# An antibody interface with HmoA, residue by residue

The target is the heme-degrading monooxygenase HmoA from Streptosporangiales, possibly just one domain of it.

Target sequence: MSVRMMLFSFVDPEREQEFEAAFSKVRERVATMPGHIRDELLRLEGVSGSYVLISEWEKREQFTEWLESPAHDSMTAEMRPYFVRPSEMRFYSLRVPSSRG

Starting antibody Fv: VH: DVQLQESGPSLVKPSQTLSLTCSVTGDPDSIKALSWIRKFPGNRLEYMGYVDLYDRTFYNPSLKSRISITRDTSKNQYYLDLNSVTTEDTATYYCANDWLDYWGQGTLVTVSA VL: DIVLTQSPATLSVTPGNSVSLSCRASQSVVKMLHWYQQKSHESPRLLIKYTSTLESGIPSRFRGRGRGTRFRLSINSVETEDFGMYFCQQSIRLLQTFGGGTKLEIK

Structure prediction before any mutation:
């Protein structure tokens, strides 16, 4: 079953455009990983610097193998300067998929 | 090199507000968010919350109705206010960056009648 | 809340022997598990971040390992300066939590 990883991130509000550009580059690299499906970056409406990154994977184990690998650190390095504190990570299982095609 | 130093009263009476200051010296710009942590008698550590340079906050839900964390950028100071204290709030209080790799020396606050 | 359970509560050891301390999480913290040492009258000192990465200036006799919900801190050939409290801490959630600690004391 596919899983969603949600990363609640706290970014310097003055560097949002730089962070979003960095995310786009990192997303292209992560897209090559086994089991990766898609990434989306959302900003909390009305609150600068508050983001959620939604990453979809075929299996949680594929995500955790990548997260724990040296490749993760090099692939995501471009995003890290923008965080002002550790992000919160949560995993969600897809229970009710979309019925529309 | 960043240095953190807690200051404030060492004795507070029940029902009063505990107010502490964390002063940041050395490299204050390296602190993007400031956290408060306390250590109870018996060695239990509790994360209390943070404030960042844009006044975004997080508070431990167990303290949410009583806690306020604020800052004064012009003084490189951060503040903890804990309302309506009881003897169960007796602890050593630390400030730290939110990555928790730089800590102040800690200050013991006793809540006693 | 993610509860971290440390065992044993107290560990008595003769200097020169090796020890291992346990930390269990109530749910997976992936690798976001960190270890601190606190000696009497001192602030906590970060030893190991992200399960196994040694902080700068920490002796190589300290080693961390684990994943998910089970983690260990090992100290090879304990020295007299190593006695004190050891705490694990998770950062996978906004509400960061600490284990109850293991006291390492001289036998």
């Amino acid at each position: 079953m596919s899983v969603r990883m949600m990363l609640f991130s706290f970014v310097d509000p003055e560097r949002e455009q730089e962070f979003e550009a960095a995310f786009s580059k990192v997303r292209e690299r992560v897209a090559t990983m086994p089991g990766h499906i898609r990434d989306e970056l959302l900003r909390l409406e009305g609150v600068s610097g508050s983001y959620v990154l939604i990453s979809e994977w075929e299996k949680r184990e594929q995500f955790t193998e990548w997260l724990e690998s040296p490749a993760h650190d090099s692939m995501t390095a471009e995003m890290r300067p923008y965080f002002v504190r550790p992000s919160e990570m949560r995993f969600y299982s897809l229970r009710v998929p979309s019925s529309r095609g | 090199d960043v240095q953190l130093q807690e200051s404030g009263p060492s004795l507070v009476k029940p029902s009063q507000t505990l107010s502490l200051t964390c002063s940041v010296t050395g490299d204050p710009d390296s602190i993007k968010a400031l956290s408060w942590i306390r250590k109870f008698p018996g060695n239990r550590l509790e994360y209390m919350g943070y404030v960042d340079l844009y006044d975004r906050t997080f508070y431990n839900p167990s303290l949410k109705s009583r806690i306020s964390i604020t800052r004064d950028t012009s003084k490189n100071q951060y503040y903890l206010d804990l309302n309506s204290v009881t003897t169960e709030d007796t602890a050593t209080y630390y400030c730290a960056n939110d990555w928790l790799d730089y800590w102040g020396q800690g200050t013991l606050v006793t809540v006693s009648a | 809340d993610i509860v971290l359970t440390q065992s044993p509560a107290t560990l008595s050891v003769t200097p020169g022997n090796s020890v291992s301390l346990s930390c269990r999480a109530s749910q997976s913290v992936v690798k976001m598990l960190h270890w601190y040492q606190q000696k009497s009258h001192e602030s906590p000192r970060l030893l190991i971040k992200y399960t196994s990465t040694l902080e700068s200036g920490i002796p190589s006799r300290f080693r961390g390992r684990g994943r998910g919900t089970r983690f260990r801190l090992s100290i090879n050939s304990v020295e007299t300066e190593d006695f004190g409290m050891y705490f694990c801490q998770q950062s996978i959630r906004l509400l960061q939590t600490f284990g109850g600690g293991t006291k390492l004391e001289i036998k």

Every structure and outcome here is a computer prediction, with nothing measured in a lab.

## CDR-L3 and the target's M89 strand

Q: What does L:I92L do? L:I92 rests against target M89, and their backbones share a hydrogen bond. (H: and L: mark the antibody's heavy and light chains, each numbered sequentially; target residues have no prefix.)

A: Predicted affinity falls sharply, and no reliable pose emerges. Leucine offers the same backbone groups, so the contacts give no obvious explanation.

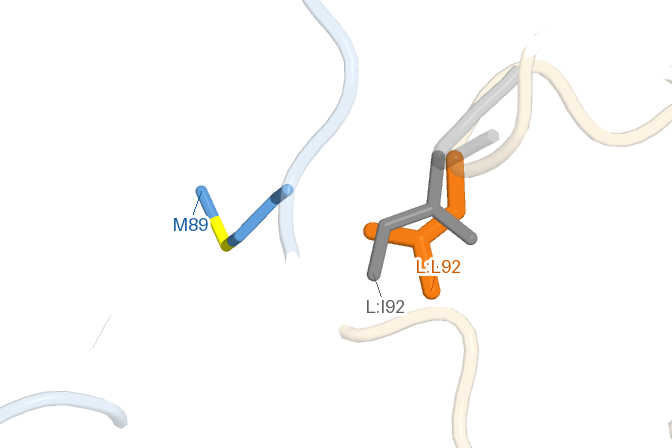
L:I92L beside M89, with the old side chain gray, the new one orange and the target blue. These views use one predicted model apiece and draw its polar contacts as dashes; the text counts only contacts that most of the models share.

Q: What about H:A33K, H:D52L and L:V30L together? The heavy-chain residues only graze V84, while L:V30 lies against L67 and F91.

A: This is expected to be a much weaker binder, with no dependable pose. Larger side chains may crowd the interface, but no single replacement can be blamed.

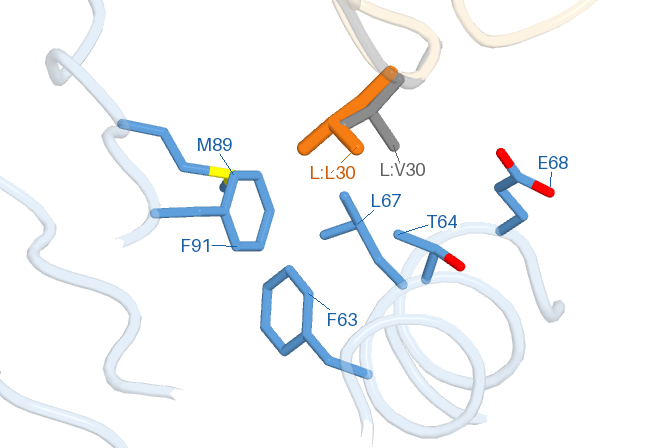
L:V30L overlaid on the parent's pose, near L67, E68, M89 and F91.

Q: How does L:R93Q fare? L:R93 contacts E88 and R90 and hydrogen-bonds to the M89 backbone, though its positive charge sits close to R90's.

A: Predicted affinity is far lower, and the placement becomes uncertain. Arginine's reach and charge beside acidic E88 may outweigh any repulsion from R90.

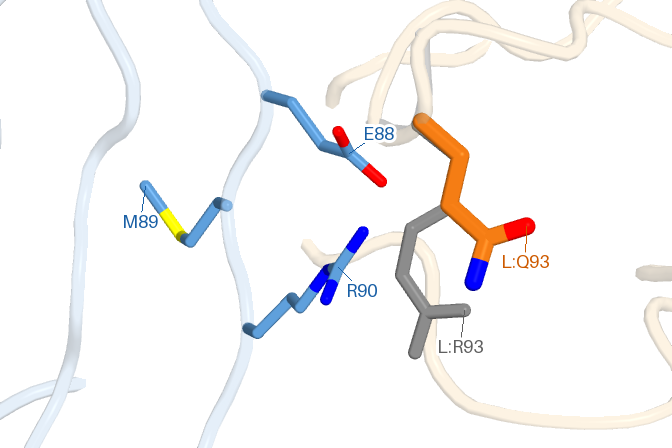
L:R93Q with E88, M89 and R90.

Q: What happens when L:I92L comes with H:L53F and L:S91D? L:I92 pairs with M89, H:L53 has no consistent target contact, and L:S91 brushes P86 and S87.

A: Predicted affinity rises, and this becomes the parent sequence for the next step. L:D91 settles against P86, L:L92 keeps both M89 interactions, and H:F53 makes no lasting contact. L:M32 loosens from M89, while framework residue L:R67 adds packing to its salt bridge with E68. Since L:I92L was unfavorable alone, context evidently matters, though neither companion can be singled out.

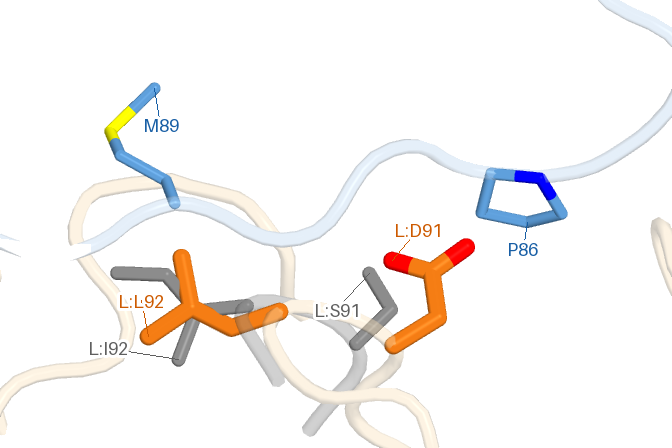
L:I92L and L:S91D with P86 and M89.

## CDR-L1 and CDR-H2

Q: Does L:M32V matter, given that L:M32 now only skims M89?

A: It is predicted to be very harmful, leaving no trustworthy pose. So faint a contact hardly explains this; methionine may support the neighboring antibody loops.

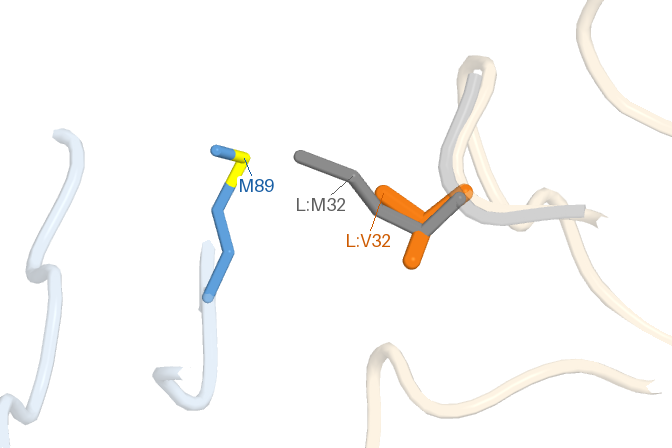
L:M32V overlaid on the parent's pose, beside M89.

Q: And H:F53V, at a CDR-H2 position with no regular target contact?

A: Predicted affinity drops steeply, and the complex cannot be modelled with confidence. Contacts offer no explanation. Leucine and phenylalanine both allow a pose, so valine may be too small or too branched near the backbone.

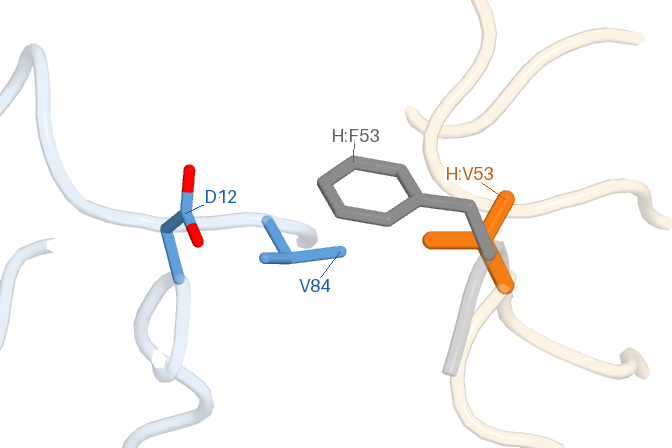
H:F53V with D12 and V84.

Q: What comes of H:R56K, L:K31R and L:L92T? H:R56 hydrogen-bonds to the backbones of V11, S48 and G49. L:K31 grips a target helix through the L67 backbone and a salt bridge with D73, and L:L92 pairs with M89.

A: The combination is computed to be highly unfavorable and yields no clear pose. Swapping lysine and arginine preserves charge but alters hydrogen-bond geometry, and threonine offers M89 less nonpolar surface. Any of these could contribute.

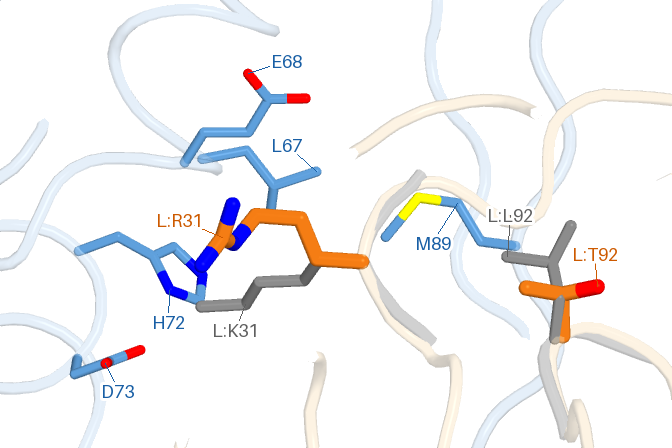
L:K31R and L:L92T overlaid on the parent's pose, near L67, D73 and M89.

Q: How does L:K31R do alongside H:Y50I and L:D91G? L:K31 holds L67 and D73, H:Y50 leans on R85, and L:D91 touches P86.

A: A far weaker binder is expected, again without a settled pose. Losing an aromatic ring beside R85 and a side chain beside P86 could both hurt. L:K31R is common to this step and the previous one, but is not isolated in either.

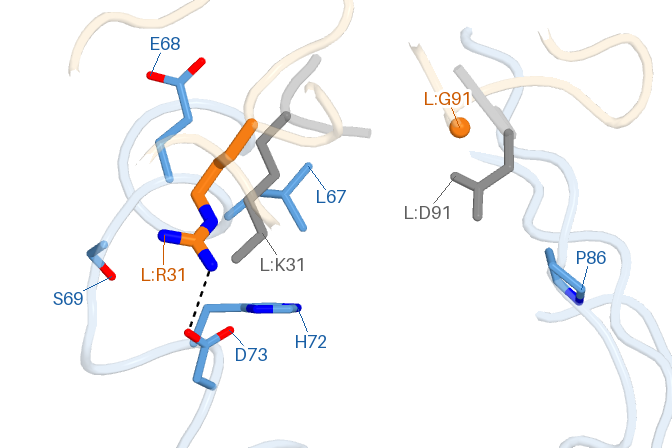
L:K31R and L:D91G near L67, D73 and P86.

Q: What is the effect of H:Y54N? The tyrosine hydrogen-bonds to D12 and sits against P13.

A: Predicted affinity is higher, so the replacement joins the parent sequence. H:N54 gives up the D12 bond but still touches P13. H:F53 now reaches P13 too, and H:W99 gains a hydrogen bond to the V84 backbone. The smaller side chain probably lets its neighbors sit closer.

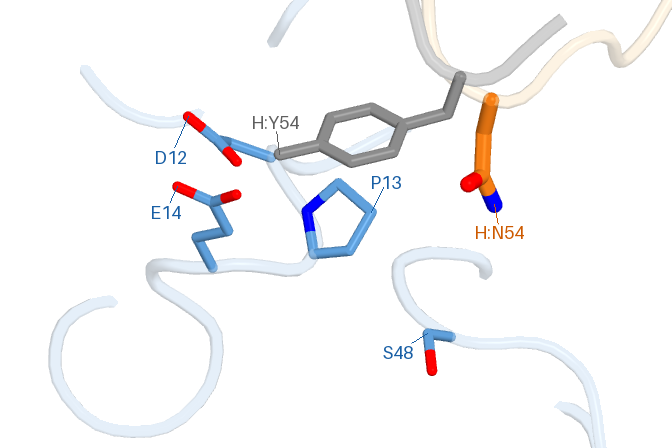
H:Y54N with D12, P13, E14 and S48.

## Around target F10 and E88

Q: What does L:R93S do to a position that contacts E88, R90 and the M89 backbone?

A: Predicted affinity falls a long way, with no convincing pose. Like glutamine, serine is neutral and shorter than arginine, which again suggests a need for length, positive charge or both.

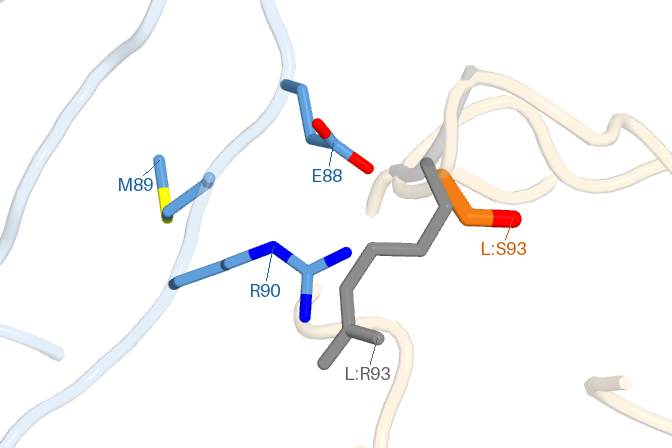
L:R93S overlaid on the parent's pose, with E88, M89 and R90.

Q: What about H:R56Y, L:D91N and L:L94M? H:R56 now hydrogen-bonds to S50, and L:D91 touches P86. L:L94 contacts F10 and E88, bonding to the latter through its backbone.

A: The trio is predicted to be strongly harmful. H:Y56 meets V47 instead of bonding to S50, and L:N91 stays on P86. L:M94 keeps F10 and the hydrogen bond but loses its packing with E88, while H:W99 loses its V84 bond. These losses may add up.

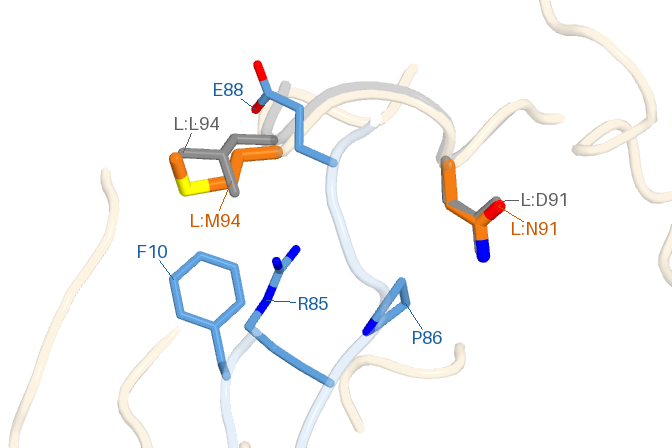
L:L94M and L:D91N with F10, R85, P86 and E88.

Q: How does H:D52I turn out? The aspartate makes no persistent contact with the target.

A: The variant is expected to be a stronger binder and becomes the parent sequence. H:I52 packs against F10, H:F53 gains F10 and G49, and H:K32 forms a salt bridge with D12. H:F53 leaves D12, and L:R93 loses its M89 bond. A nonpolar side chain likely suits the F10 ring better than a charge does. Leucine here was tried only with other replacements, so it remains untested alone.

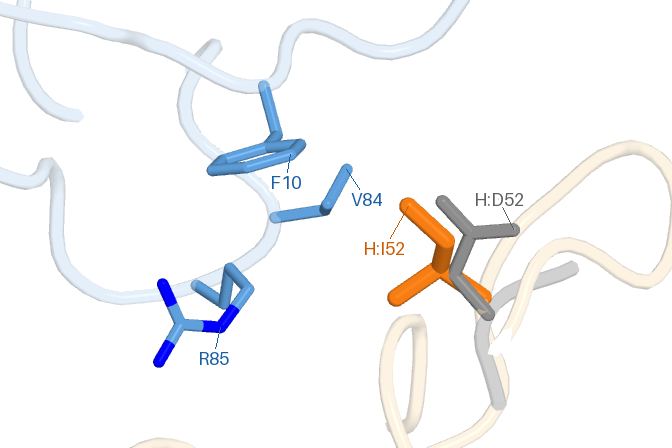
H:D52I with F10, V84 and R85.

Q: What follows from L:L92I, L:R93G and L:L94I? These consecutive residues run along the target strand, contacting E88, M89 and R90, with backbone hydrogen bonds from L:L92 and L:L94.

A: Predicted affinity is much lower. Both backbone bonds disappear, L:I92 and L:G93 hardly reach the target, and L:I94 only rests on E88. L:V30 shifts from F91 to E68, and L:K31 loses its packing with L67. Flexible glycine between two branched residues may disturb the strand pairing.

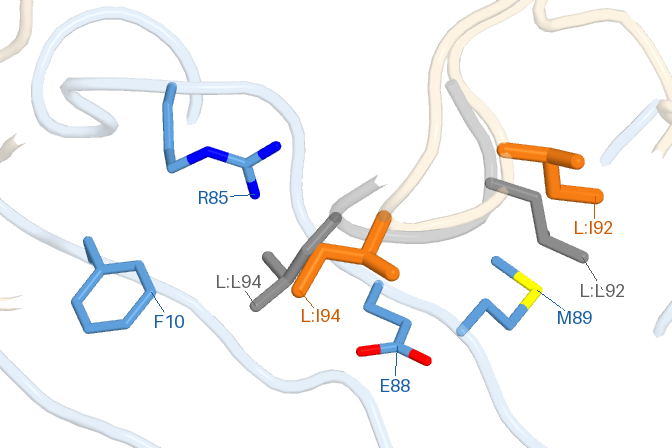
L:L92I and L:L94I with F10, R85, E88 and M89.

## CDR-H3 and the target's R85 loop

Q: What do H:D98T, L:M32I and L:L92I bring? H:D98 forms a salt bridge with R85, L:M32 grazes M89, and L:L92 pairs with it.

A: Predicted affinity falls. Both isoleucines contact M89, and the backbone pairing survives. H:T98 still touches R85 and bonds to the V84 backbone, while H:Y50 bonds to R85. However, the R85 salt bridge goes, H:K32 loses D12 and V84, and H:W99 loses its V84 bond. The new contacts apparently cannot make up for these losses.

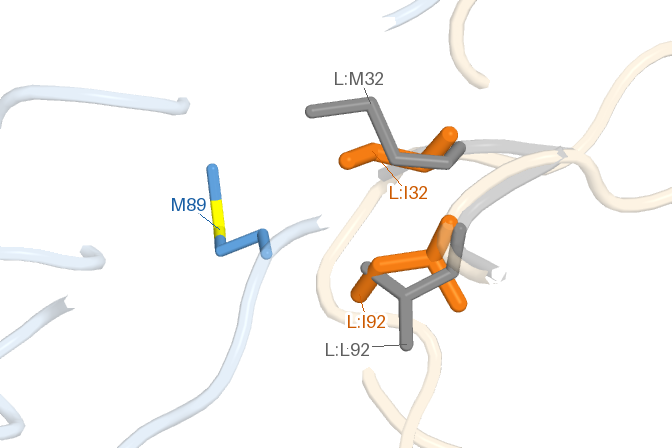
L:L92I and L:M32I beside M89.

Q: How do L:K31F, L:D91V and L:R93D fare? The original residues meet L67 and D73, P86, and E88 and R90, respectively.

A: They are computed to be very unfavorable together, and no credible pose remains. Phenylalanine cannot form the D73 salt bridge, and aspartate may be repelled by E88, though the effects cannot be separated.

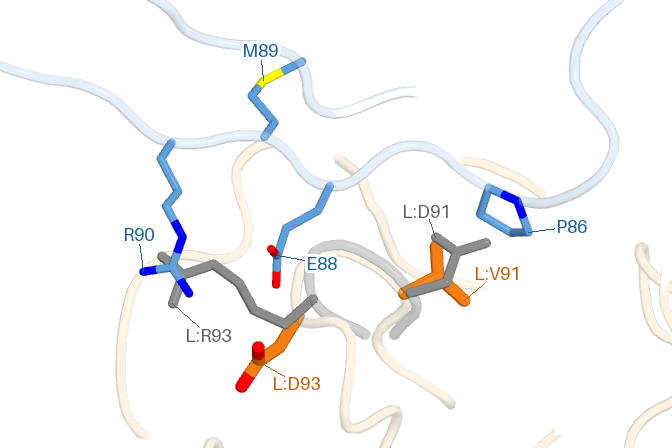
L:R93D and L:D91V overlaid on the parent's pose, with P86, E88, M89 and R90.

Q: What happens with H:K32E, H:D98G and L:R93E? H:K32 bridges to D12 and touches V84, H:D98 bridges to R85, and L:R93 lies along E88 and R90.

A: Predicted affinity is far lower. H:E32 keeps V84 but faces a like charge at D12, H:G98 only brushes the R85 loop, and L:E93 loses regular contact. The hydrogen bonds from H:W99 and L:L94 also vanish, although L:K31 gains one to H72. Disrupted charge pairing is a likely contributor.

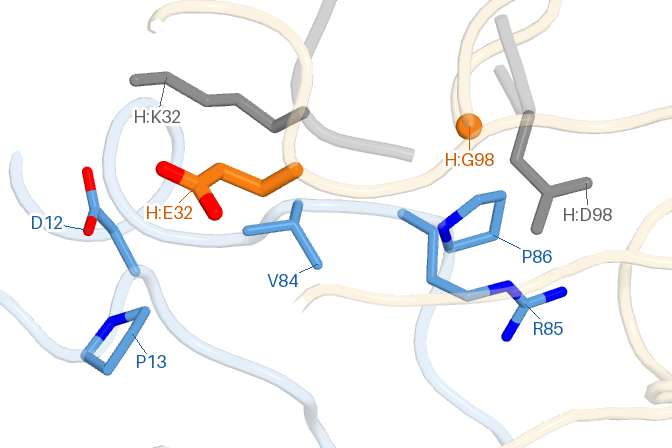
H:K32E and H:D98G with D12, P13, V84, R85 and P86.

## The whole interface

The best design carries H:D52I, H:L53F, H:Y54N, L:S91D and L:I92L. Its interface is confidently modelled, and its predicted affinity is far higher than at the start.

Final sequence: VH: DVQLQESGPSLVKPSQTLSLTCSVTGDPDSIKALSWIRKFPGNRLEYMGYVIFNDRTFYNPSLKSRISITRDTSKNQYYLDLNSVTTEDTATYYCANDWLDYWGQGTLVTVSA VL: DIVLTQSPATLSVTPGNSVSLSCRASQSVVKMLHWYQQKSHESPRLLIKYTSTLESGIPSRFRGRGRGTRFRLSINSVETEDFGMYFCQQDLRLLQTFGGGTKLEIK

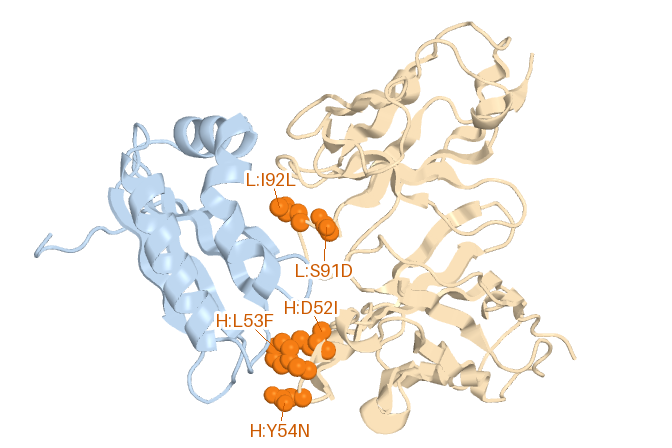
The final complex, with the target pale blue, the antibody pale orange and the changed side chains as orange spheres.

The predictions favor nonpolar side chains at H:52 and H:53 against F10, with small, polar asparagine at H:54. Along the target strand, they favor backbone hydrogen bonds from L:L92 and L:L94, with arginine between them at L:93. H:Y50 and H:W99 supply aromatic surface to the R85 loop, L:D91 meets P86, and L:V30 covers L67 and F91.

The favored design also matches charges: H:K32 with D12, H:D98 with R85, L:K31 with D73 and L:R67 with E68, while H:R56 hydrogen-bonds to S50. Support for these pairings comes from modelled contacts or combined replacements rather than isolated tests.

The clearest things to avoid, according to the predictions, are shorter neutral residues at L:93 and valine at L:32 or H:53, even when those last two positions seem to make little contact.